# Fitting a minibinder to an AraC/XylS-type protein

How do you grip a surface where oily side chains lie among charged groups and exposed backbone? Burying hydrocarbon is generally favorable, but polar groups that lose their water need new partners. That is the chemical problem at this site on an HTH araC/xylS-type domain-containing protein from Puia dinghuensis.

Target sequence: MLCCFIETNKPFLRQRYRIDELSRDVGIPSYQLSAFINTVLGCNFNDYINKMRVIHCEELMRQQDIDQFNIYGLAFECGFHNRNSFTVAFKKFTGYTPSFYLKLVRSSLCMEQAALTTLS

Starting minibinder, 71 residues: GRLTPRQSRRLLAALASPAFFHVVRPGMPPEERDEAIRRVLRAVLIFADREALREFLRARGEERFLDILDE

Predicted structure:
Amino acid sequence: MLCCFIETNKPFLRQRYRIDELSRDVGIPSYQLSAFINTVLGCNFNDYINKMRVIHCEELMRQQDIDQFNIYGLAFECGFHNRNSFTVAFKKFTGYTPSFYLKLVRSSLCMEQAALTTLS
Amino acid sequence: GRLTPRQSRRLLAALASPAFFHVVRPGMPPEERDEAIRRVLRAVLIFADREALREFLRARGEERFLDILDE
Repeated sequence: MLCCFIETNKPFLRQRYRIDELSRDVGIPSYQLSAFINTVLGCNFNDYINKMRVIHCEELMRQQDIDQFNIYGLAFECGFHNRNSFTVAFKKFTGYTPSFYLKLVRSSLCMEQAALTTLS
Repeated sequence: GRLTPRQSRRLLAALASPAFFHVVRPGMPPEERDEAIRRVLRAVLIFADREALREFLRARGEERFLDILDE
């Protein structure tokens, strides 16, 4: 099975991951990578990386007991420098603030657990 | 210009899964999901070697998309 470099190495978790580092990692000039990302994904490199960070953050929220007091620590682990950049990116790509999204995830898990209990 | 076969294999290995994830959303109807993926694959063919993409799709068991290579 072919492993995707981005999924395997998760370079987007590095706080300063730049397009020239991606260029070295894949052996393709930065201008071609930028053109590919723009044409295929419809976004620039920074937006692409931030989307990957947000997706990873969503996954951790579903897998872990994250409360509101720990939400910005999670953002830091996902490669964000500060609360503002995290909140802006998170809302841009999910449509929700991080706090509200966490409440939705917790509500969905509670409803699934309640349904399974009533079926036994 | 178009990427070499080696560059195409590396591009696909690095970016293809994120590209599919970028266009596919939870709850998306299967027909819409597959069409979104086809649009991405057609755009990939602007950059990537045709045979490299064929190899990639076969390796992932995505043979249903191979017809885009004959368009």

All structures and binding effects described here come from computer prediction, and none from an experiment. Each mutant is made from the working design, meaning the best so far, and compared with it.

## L11R+P18V+R60N

Problem: Is L11R+P18V+R60N likely to make the binder stickier?

Solution: No, predicted binding is about unchanged, and the starting design stays. In the binder's first helix, Leu11 rests against target Ile28 and Phe36, whereas Arg11 hydrogen-bonds to target Gln32. Binder Pro18 meets target Cys4, Ile6, Tyr48 and Met52; Val18 keeps Tyr48 but turns to Phe36 and Ile37 as the binder shifts. Asn60, in its third helix, only grazes the target. The new contacts may offset those lost.

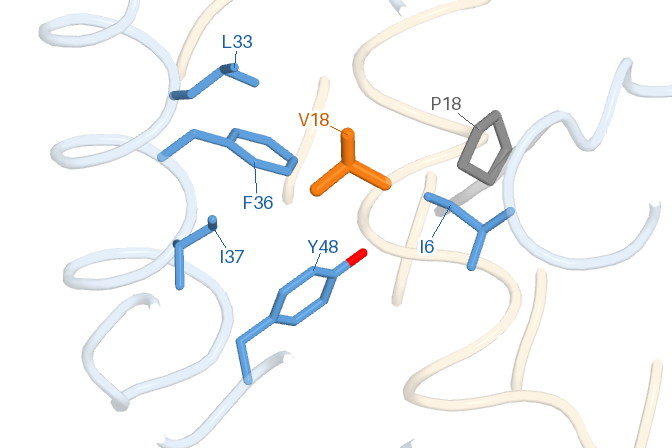
P18V near target Phe36, Ile37 and Tyr48, with the old binder overlaid on the new pose, the old side chain gray, the new one orange and target residues blue. In every panel, a dashed line is a polar contact in that particular model; the description keeps to bonds found in a majority of the models.

## L11F+L15M

Problem: Is L11F+L15M predicted to strengthen or weaken binding?

Solution: It is predicted to weaken it. Between them, these first-helix leucines cover target Ile6, Ile28, Phe36 and Tyr48. The mutant cannot be placed reliably, so its contacts are unknown. Both replacements are hydrophobic, which suggests that shape matters as well as greasiness.

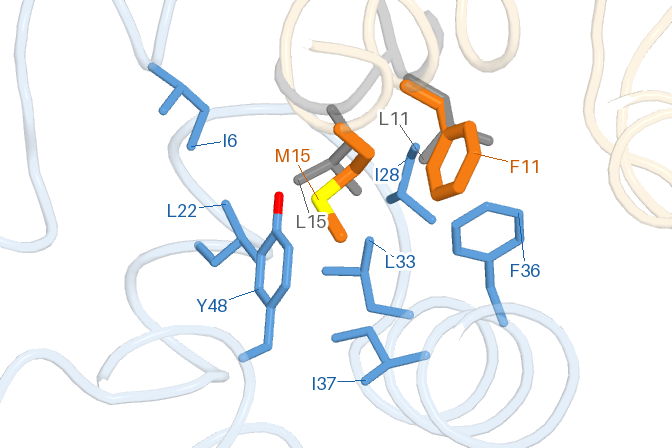
L11F+L15M among target Ile6, Ile28, Phe36 and Tyr48.

## L3H+F56R

Problem: Which direction does binding move with L3H+F56R?

Solution: Sharply downward, in the prediction. Binder Leu3, in a loop, leans on target Ile28, while third-helix Phe56 has no lasting target contact. No trustworthy complex emerges. The more polar replacements might cost the Ile28 contact or disturb the binder's own packing.

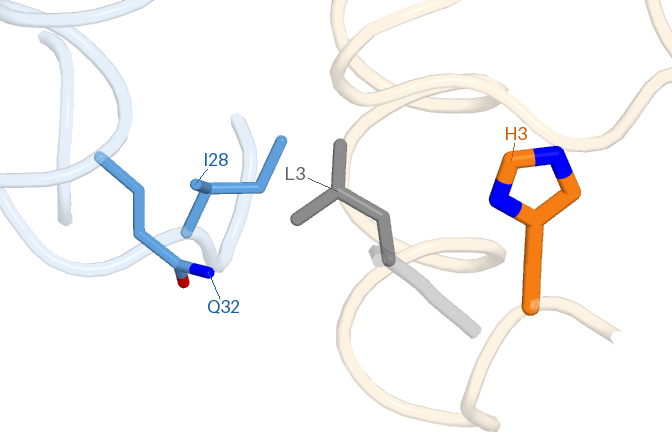
L3H, overlaid on the earlier pose, near target Ile28 and Gln32.

## A13G+S17K+A59E

Problem: What does A13G+S17K+A59E do to affinity?

Solution: It lowers predicted affinity. Binder Ala13 shares a backbone hydrogen bond with target Phe5, binder Ser17 hydrogen-bonds to target Glu7, and binder Ala59 has no regular partner. The mutant's placement is uncertain. Lysine could in principle pair with glutamate, but flexible glycine may loosen the first helix.

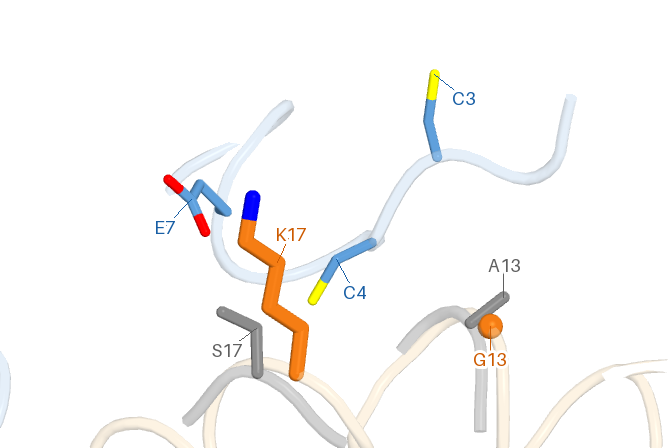
A13G+S17K beside target Cys3, Cys4 and Glu7.

## A14P+F47W

Problem: What is the impact of A14P+F47W on binding strength?

Solution: Computed binding strength decreases greatly. Binder Ala14 nestles against target Phe5 and Val26, and second-helix Phe47 lies across target Ala35, Phe36, Thr39 and Val40. With no dependable complex to inspect, we can only infer that proline distorts the first helix or that tryptophan is too bulky.

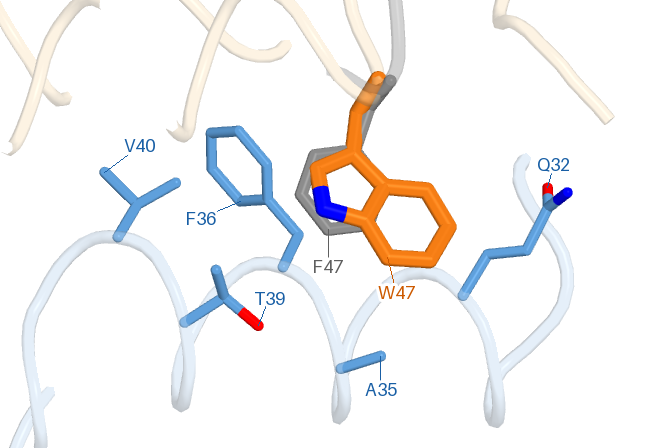
F47W near target Ala35, Phe36, Thr39 and Val40.

## L11R+A13S

Problem: Is L11R+A13S likely to make the binder stickier?

Solution: No, it is predicted to be far less sticky, and its docking is unresolved. Arginine brings charge to a position facing target Ile28 and Phe36, while serine favors helices less than alanine does. L11R was tolerated alongside other mutations earlier, so its effect may depend on context.

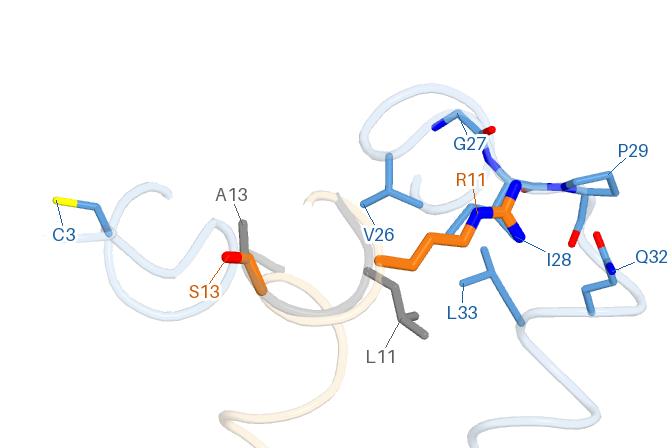
L11R+A13S, overlaid on the earlier pose, near target Cys3, Ile28 and Gln32.

## Q7E+S17L+L53M

Problem: Should Q7E+S17L+L53M strengthen or weaken binding?

Solution: It is expected to weaken it. Binder Gln7, which touches target Ile28, becomes charged, and binder Ser17 loses the hydroxyl suited to target Glu7. Either could hurt, as could changing third-helix Leu53, which lacks a steady target contact. The modelled complex is too uncertain to decide.

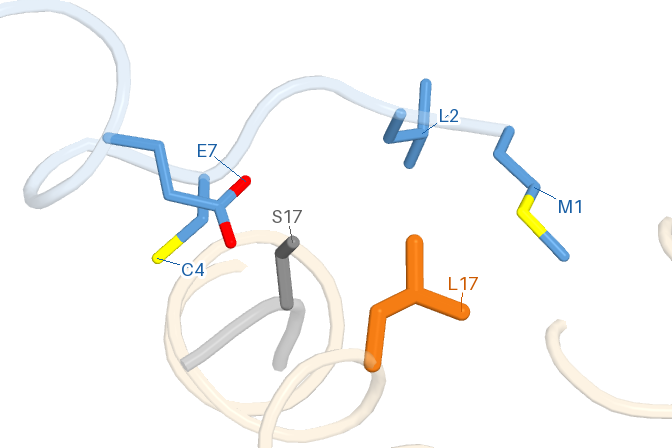
S17L beside target Cys4 and Glu7.

## L11I+P18T+F47Y

Problem: Which way does binding move with L11I+P18T+F47Y?

Solution: Predicted binding moves upward, and this mutant becomes the working design. Binder Ile11 retains target Ile28 and Phe36 and adds Leu33. Binder Thr18 hydrogen-bonds to target Tyr48, where proline only packed. Binder Tyr47 keeps its ring against target Ala35, Phe36 and Thr39, leaves Val40, and hydrogen-bonds to Thr39. Elsewhere, binder Arg60 now bonds to the backbone of target Leu2.

Adding hydroxyl partners while preserving hydrophobic cover plausibly helps, though no single mutation can take the credit.

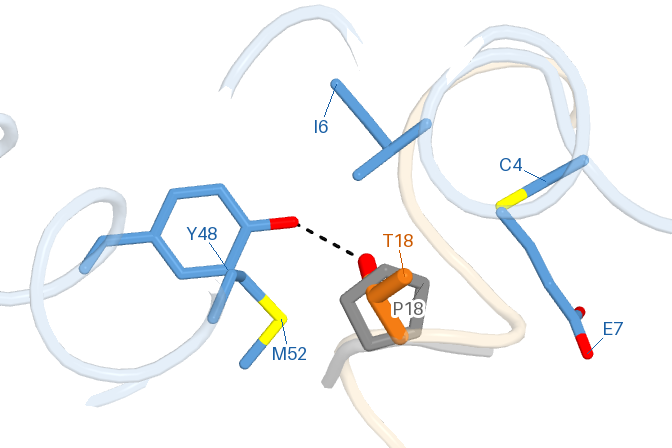
P18T among target Ile6, Glu7, Tyr48 and Met52.

## R10Y+L15A+A43N

Problem: What does R10Y+L15A+A43N do to affinity?

Solution: It greatly lowers modelled affinity, leaving no clear binding arrangement. Binder Arg10 had bonded to the backbone of target Val26, which tyrosine may not manage. Binder Ala15 probably leaves a hollow beside target Ile6, Phe36 and Tyr48, and Asn43 puts a polar amide opposite target Val40.

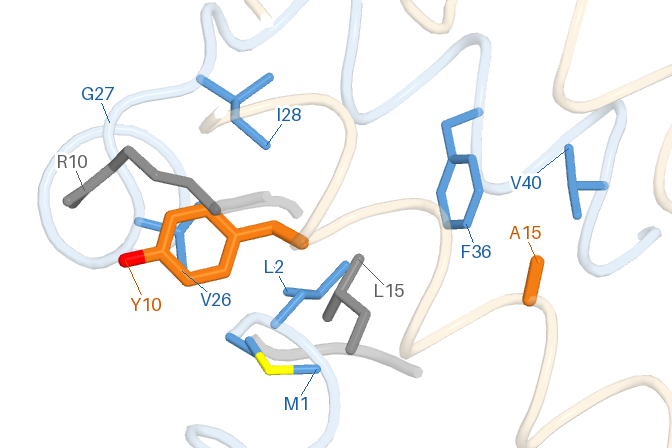
R10Y+L15A near target Val26, Ile28 and Phe36.

## S17N+E62F

Problem: How does S17N+E62F affect binding strength?

Solution: Predicted strength decreases. Binder Asn17 preserves the hydrogen bond to target Glu7, and binder loop position 62 has no lasting target contact before or after. Elsewhere, hydrogen bonds to target Leu2, Ile6 and Gln32 disappear while others form to Leu41 and Lys51. These exchanges do not clearly explain the decline.

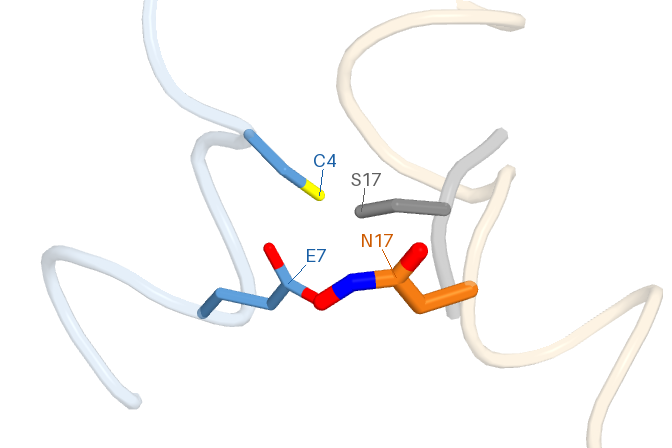
S17N beside target Cys4 and Glu7.

## S17N+E62I

Problem: Is S17N+E62I likely to give a stickier binder?

Solution: No, it is predicted to be less sticky, this time without a settled position on the target. Both Asn17 mutants also replace a binder loop glutamate with a hydrophobic residue, so the cost could lie there or opposite target Glu7.

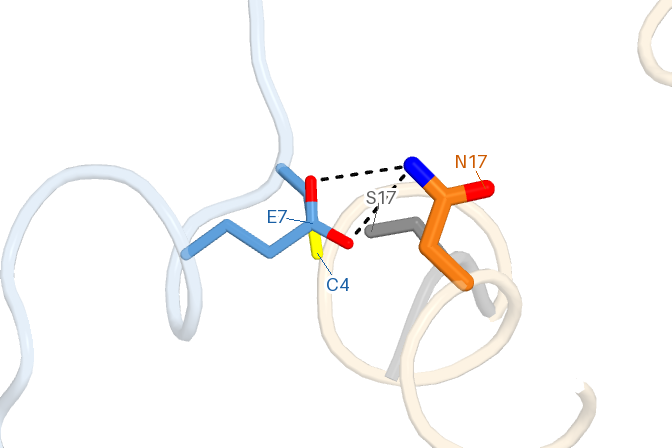
S17N in this mutant, with target Cys4 and Glu7.

## V44P+Y47R

Problem: Does V44P+Y47R strengthen or weaken predicted binding?

Solution: It weakens predicted binding severely. Binder Val44 and Tyr47 seat the second helix on target Ala35, Phe36, Thr39 and Val40. No reliable fit is found for the mutant. Proline likely disrupts that helix, and arginine substitutes charge for a ring over a largely nonpolar surface.

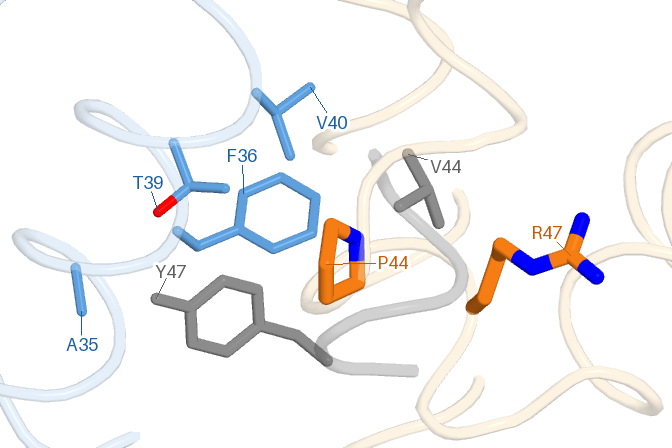
V44P+Y47R, overlaid on the earlier pose, near target Phe36, Thr39 and Val40.

## A16G+H22F

Problem: In which direction does A16G+H22F move binding?

Solution: Strongly upward in the prediction, and both mutations join the working design. In a binder loop, Phe22 keeps histidine's contacts with target Leu41, Tyr48 and Lys51, including the hydrogen bond from its backbone, and adds Cys43. Binder Gly16 just brushes target Cys4, where alanine had no steady contact. Binder Leu15 gains target Ile37, while binder Ser17 trades its hydrogen bond to target Glu7 for packing.

A nonpolar ring probably suits this patch better than histidine, although glycine may also help the helix settle.

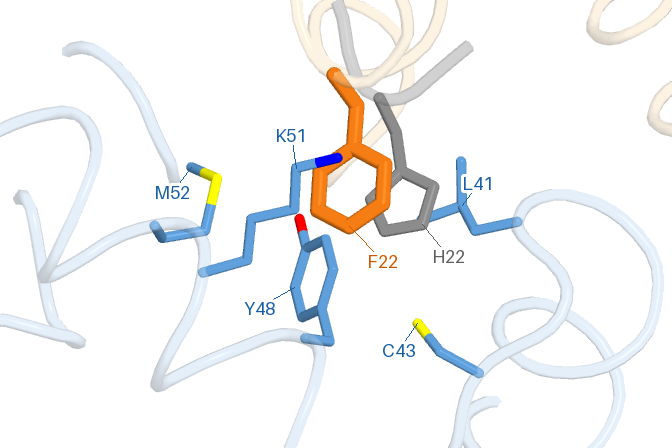
H22F among target Leu41, Cys43, Tyr48 and Lys51.

## G16H+S17L

Problem: What happens to affinity with G16H+S17L?

Solution: Computed affinity falls steeply. Binder His16 presses against target Cys4, and Leu17 keeps target Glu7 but loses Cys4. Farther away, binder Leu15 leaves target Ile6 and Ile37, and binder Phe22 loses its hydrogen bond to target Lys51. The larger side chains may wedge the first helix out of place.

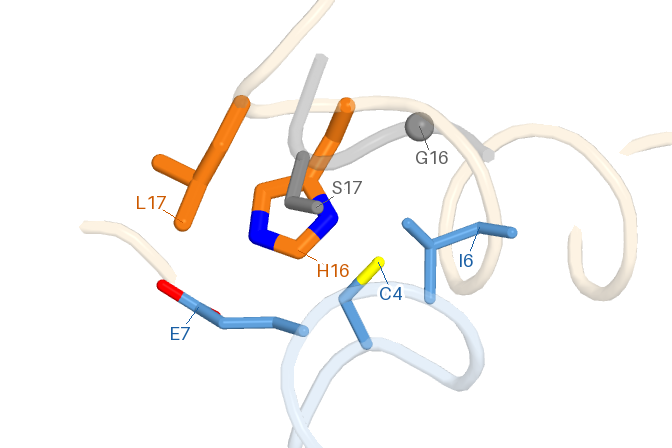
G16H+S17L beside target Cys4, Ile6 and Glu7.

## L3V+G16P+V44I

Problem: What impact does L3V+G16P+V44I have on binding strength?

Solution: Predicted strength drops greatly, and the mutant finds no convincing seat. Binder Leu3, against target Gln32, and Val44, against target Phe36 and Val40, change conservatively. Proline within the first helix is the likelier cause, since it cannot donate a backbone hydrogen bond, but it is not tested alone.

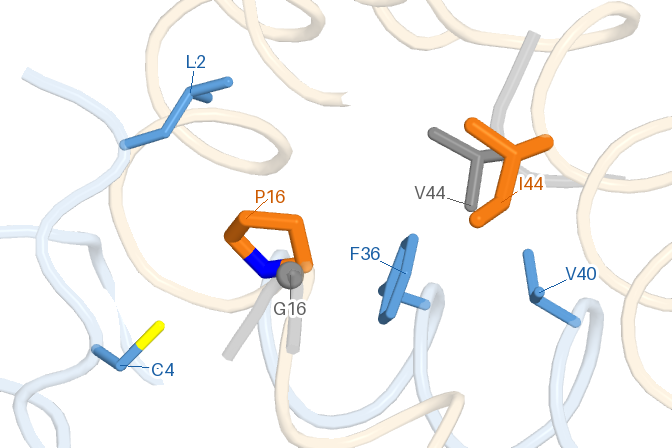
G16P+V44I near target Cys4, Phe36 and Val40.

## A43M+L53F

Problem: Is A43M+L53F likely to make the binder stickier?

Solution: Yes, it is predicted to be stickier, and it becomes the working design. In the second helix, Ala43 reached only target Val40; the longer Met43 also covers Thr39. Binder Phe53, like leucine before it, makes no persistent target contact but might alter internal packing. The wider cover may outweigh losses elsewhere, such as binder Leu15 leaving target Ile6.

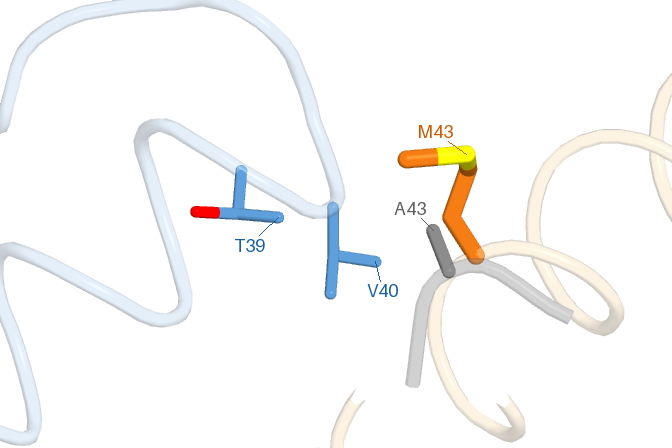
A43M beside target Thr39 and Val40.

## A59H+R60A

Problem: Is A59H+R60A expected to strengthen or weaken binding?

Solution: It is expected to weaken it greatly. In the third helix, Ala59 and Arg60 hydrogen-bond to the backbone of target Leu2, and Arg60 forms a salt bridge with target Glu7. His59 still touches Leu2, but those polar links vanish, plausibly releasing this helix. The earlier mutant containing R60N held level, but arginine had no steady partner then.

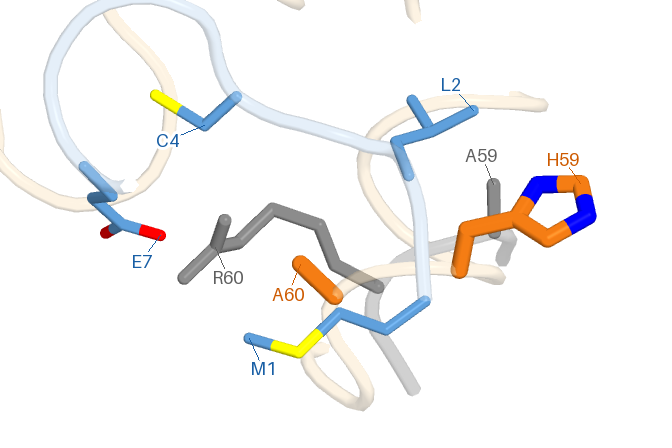
A59H+R60A near target Leu2, Cys4 and Glu7.

## A13L+L15F+T18K

Problem: Where does binding go with A13L+L15F+T18K?

Solution: Far downward, by prediction, with no well-defined complex. Binder Leu15 fits among target Leu33, Phe36, Ile37 and Tyr48, where phenylalanine may crowd. Lysine replaces the threonine bonded to Tyr48, and leucine adds bulk at the backbone link to target Phe5. Any of these could unseat the first helix.

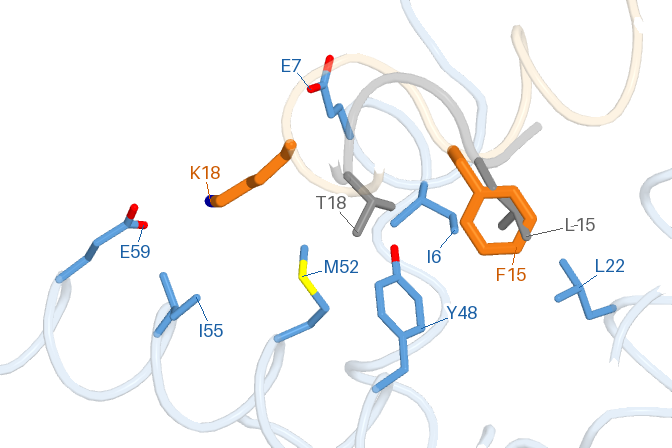
L15F+T18K near target Ile6, Tyr48 and Met52.

## P26A+F56H

Problem: What does P26A+F56H do to affinity?

Solution: It sharply lowers predicted affinity, and the bound geometry is uncertain. Binder Pro26 only skims target Arg62 and Tyr101 but may stiffen its own loop. Binder Phe56 now rests on target Leu2 and Cys4, which the more polar histidine may cover poorly.

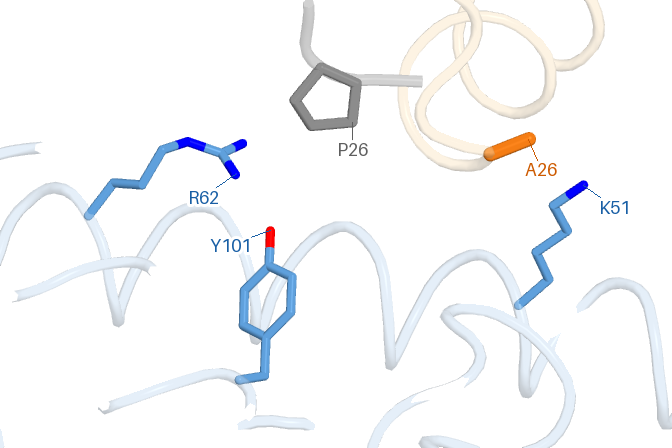
P26A, overlaid on the earlier pose, near target Lys51, Arg62 and Tyr101.

## The resulting design

The overall best design carries L11I+A16G+P18T+H22F+A43M+F47Y+L53F. It is predicted to bind far better than the start, with a confidently modelled interface.

Final sequence: GRLTPRQSRRILAALGSTAFFFVVRPGMPPEERDEAIRRVLRMVLIYADREAFREFLRARGEERFLDILDE

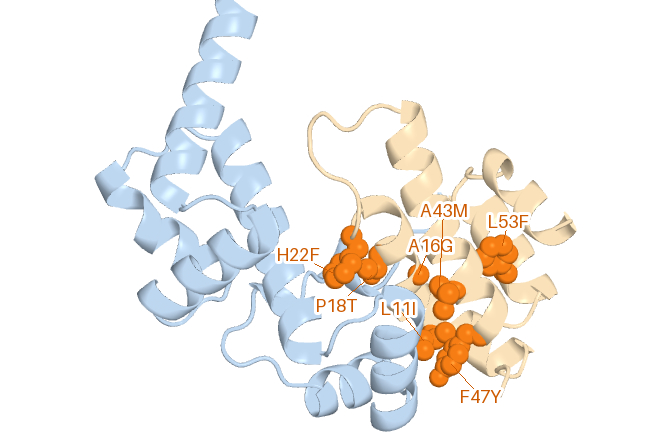
The whole final complex, with the target pale blue, the binder pale orange and side chains that differ from the start as orange spheres.

## What this target wants

The predictions favor a closely fitted hydrophobic center: binder Ile11 and Leu15 around target Leu33 and Phe36, binder Phe22 beside target Leu41 and Tyr48, and binder Met43, Val44 and Tyr47 along the target helix bearing Thr39 and Val40. Binder Phe56 extends this cover to target Leu2 and Cys4.

Around that center, they favor matched polar groups: binder Thr18 for target Tyr48, binder Arg60 for target Glu7, and backbone hydrogen bonds from binder Ala13, Ala14 and Ala59 to the target's N-terminal stretch. Small residues appear to suit binder positions 16 and 17.

Because the mutations came in groups, these preferences remain inferences. The predictions argue against new prolines in the contacting helices, extra bulk at close approaches, and replacing hydrophobic contacts with charged side chains.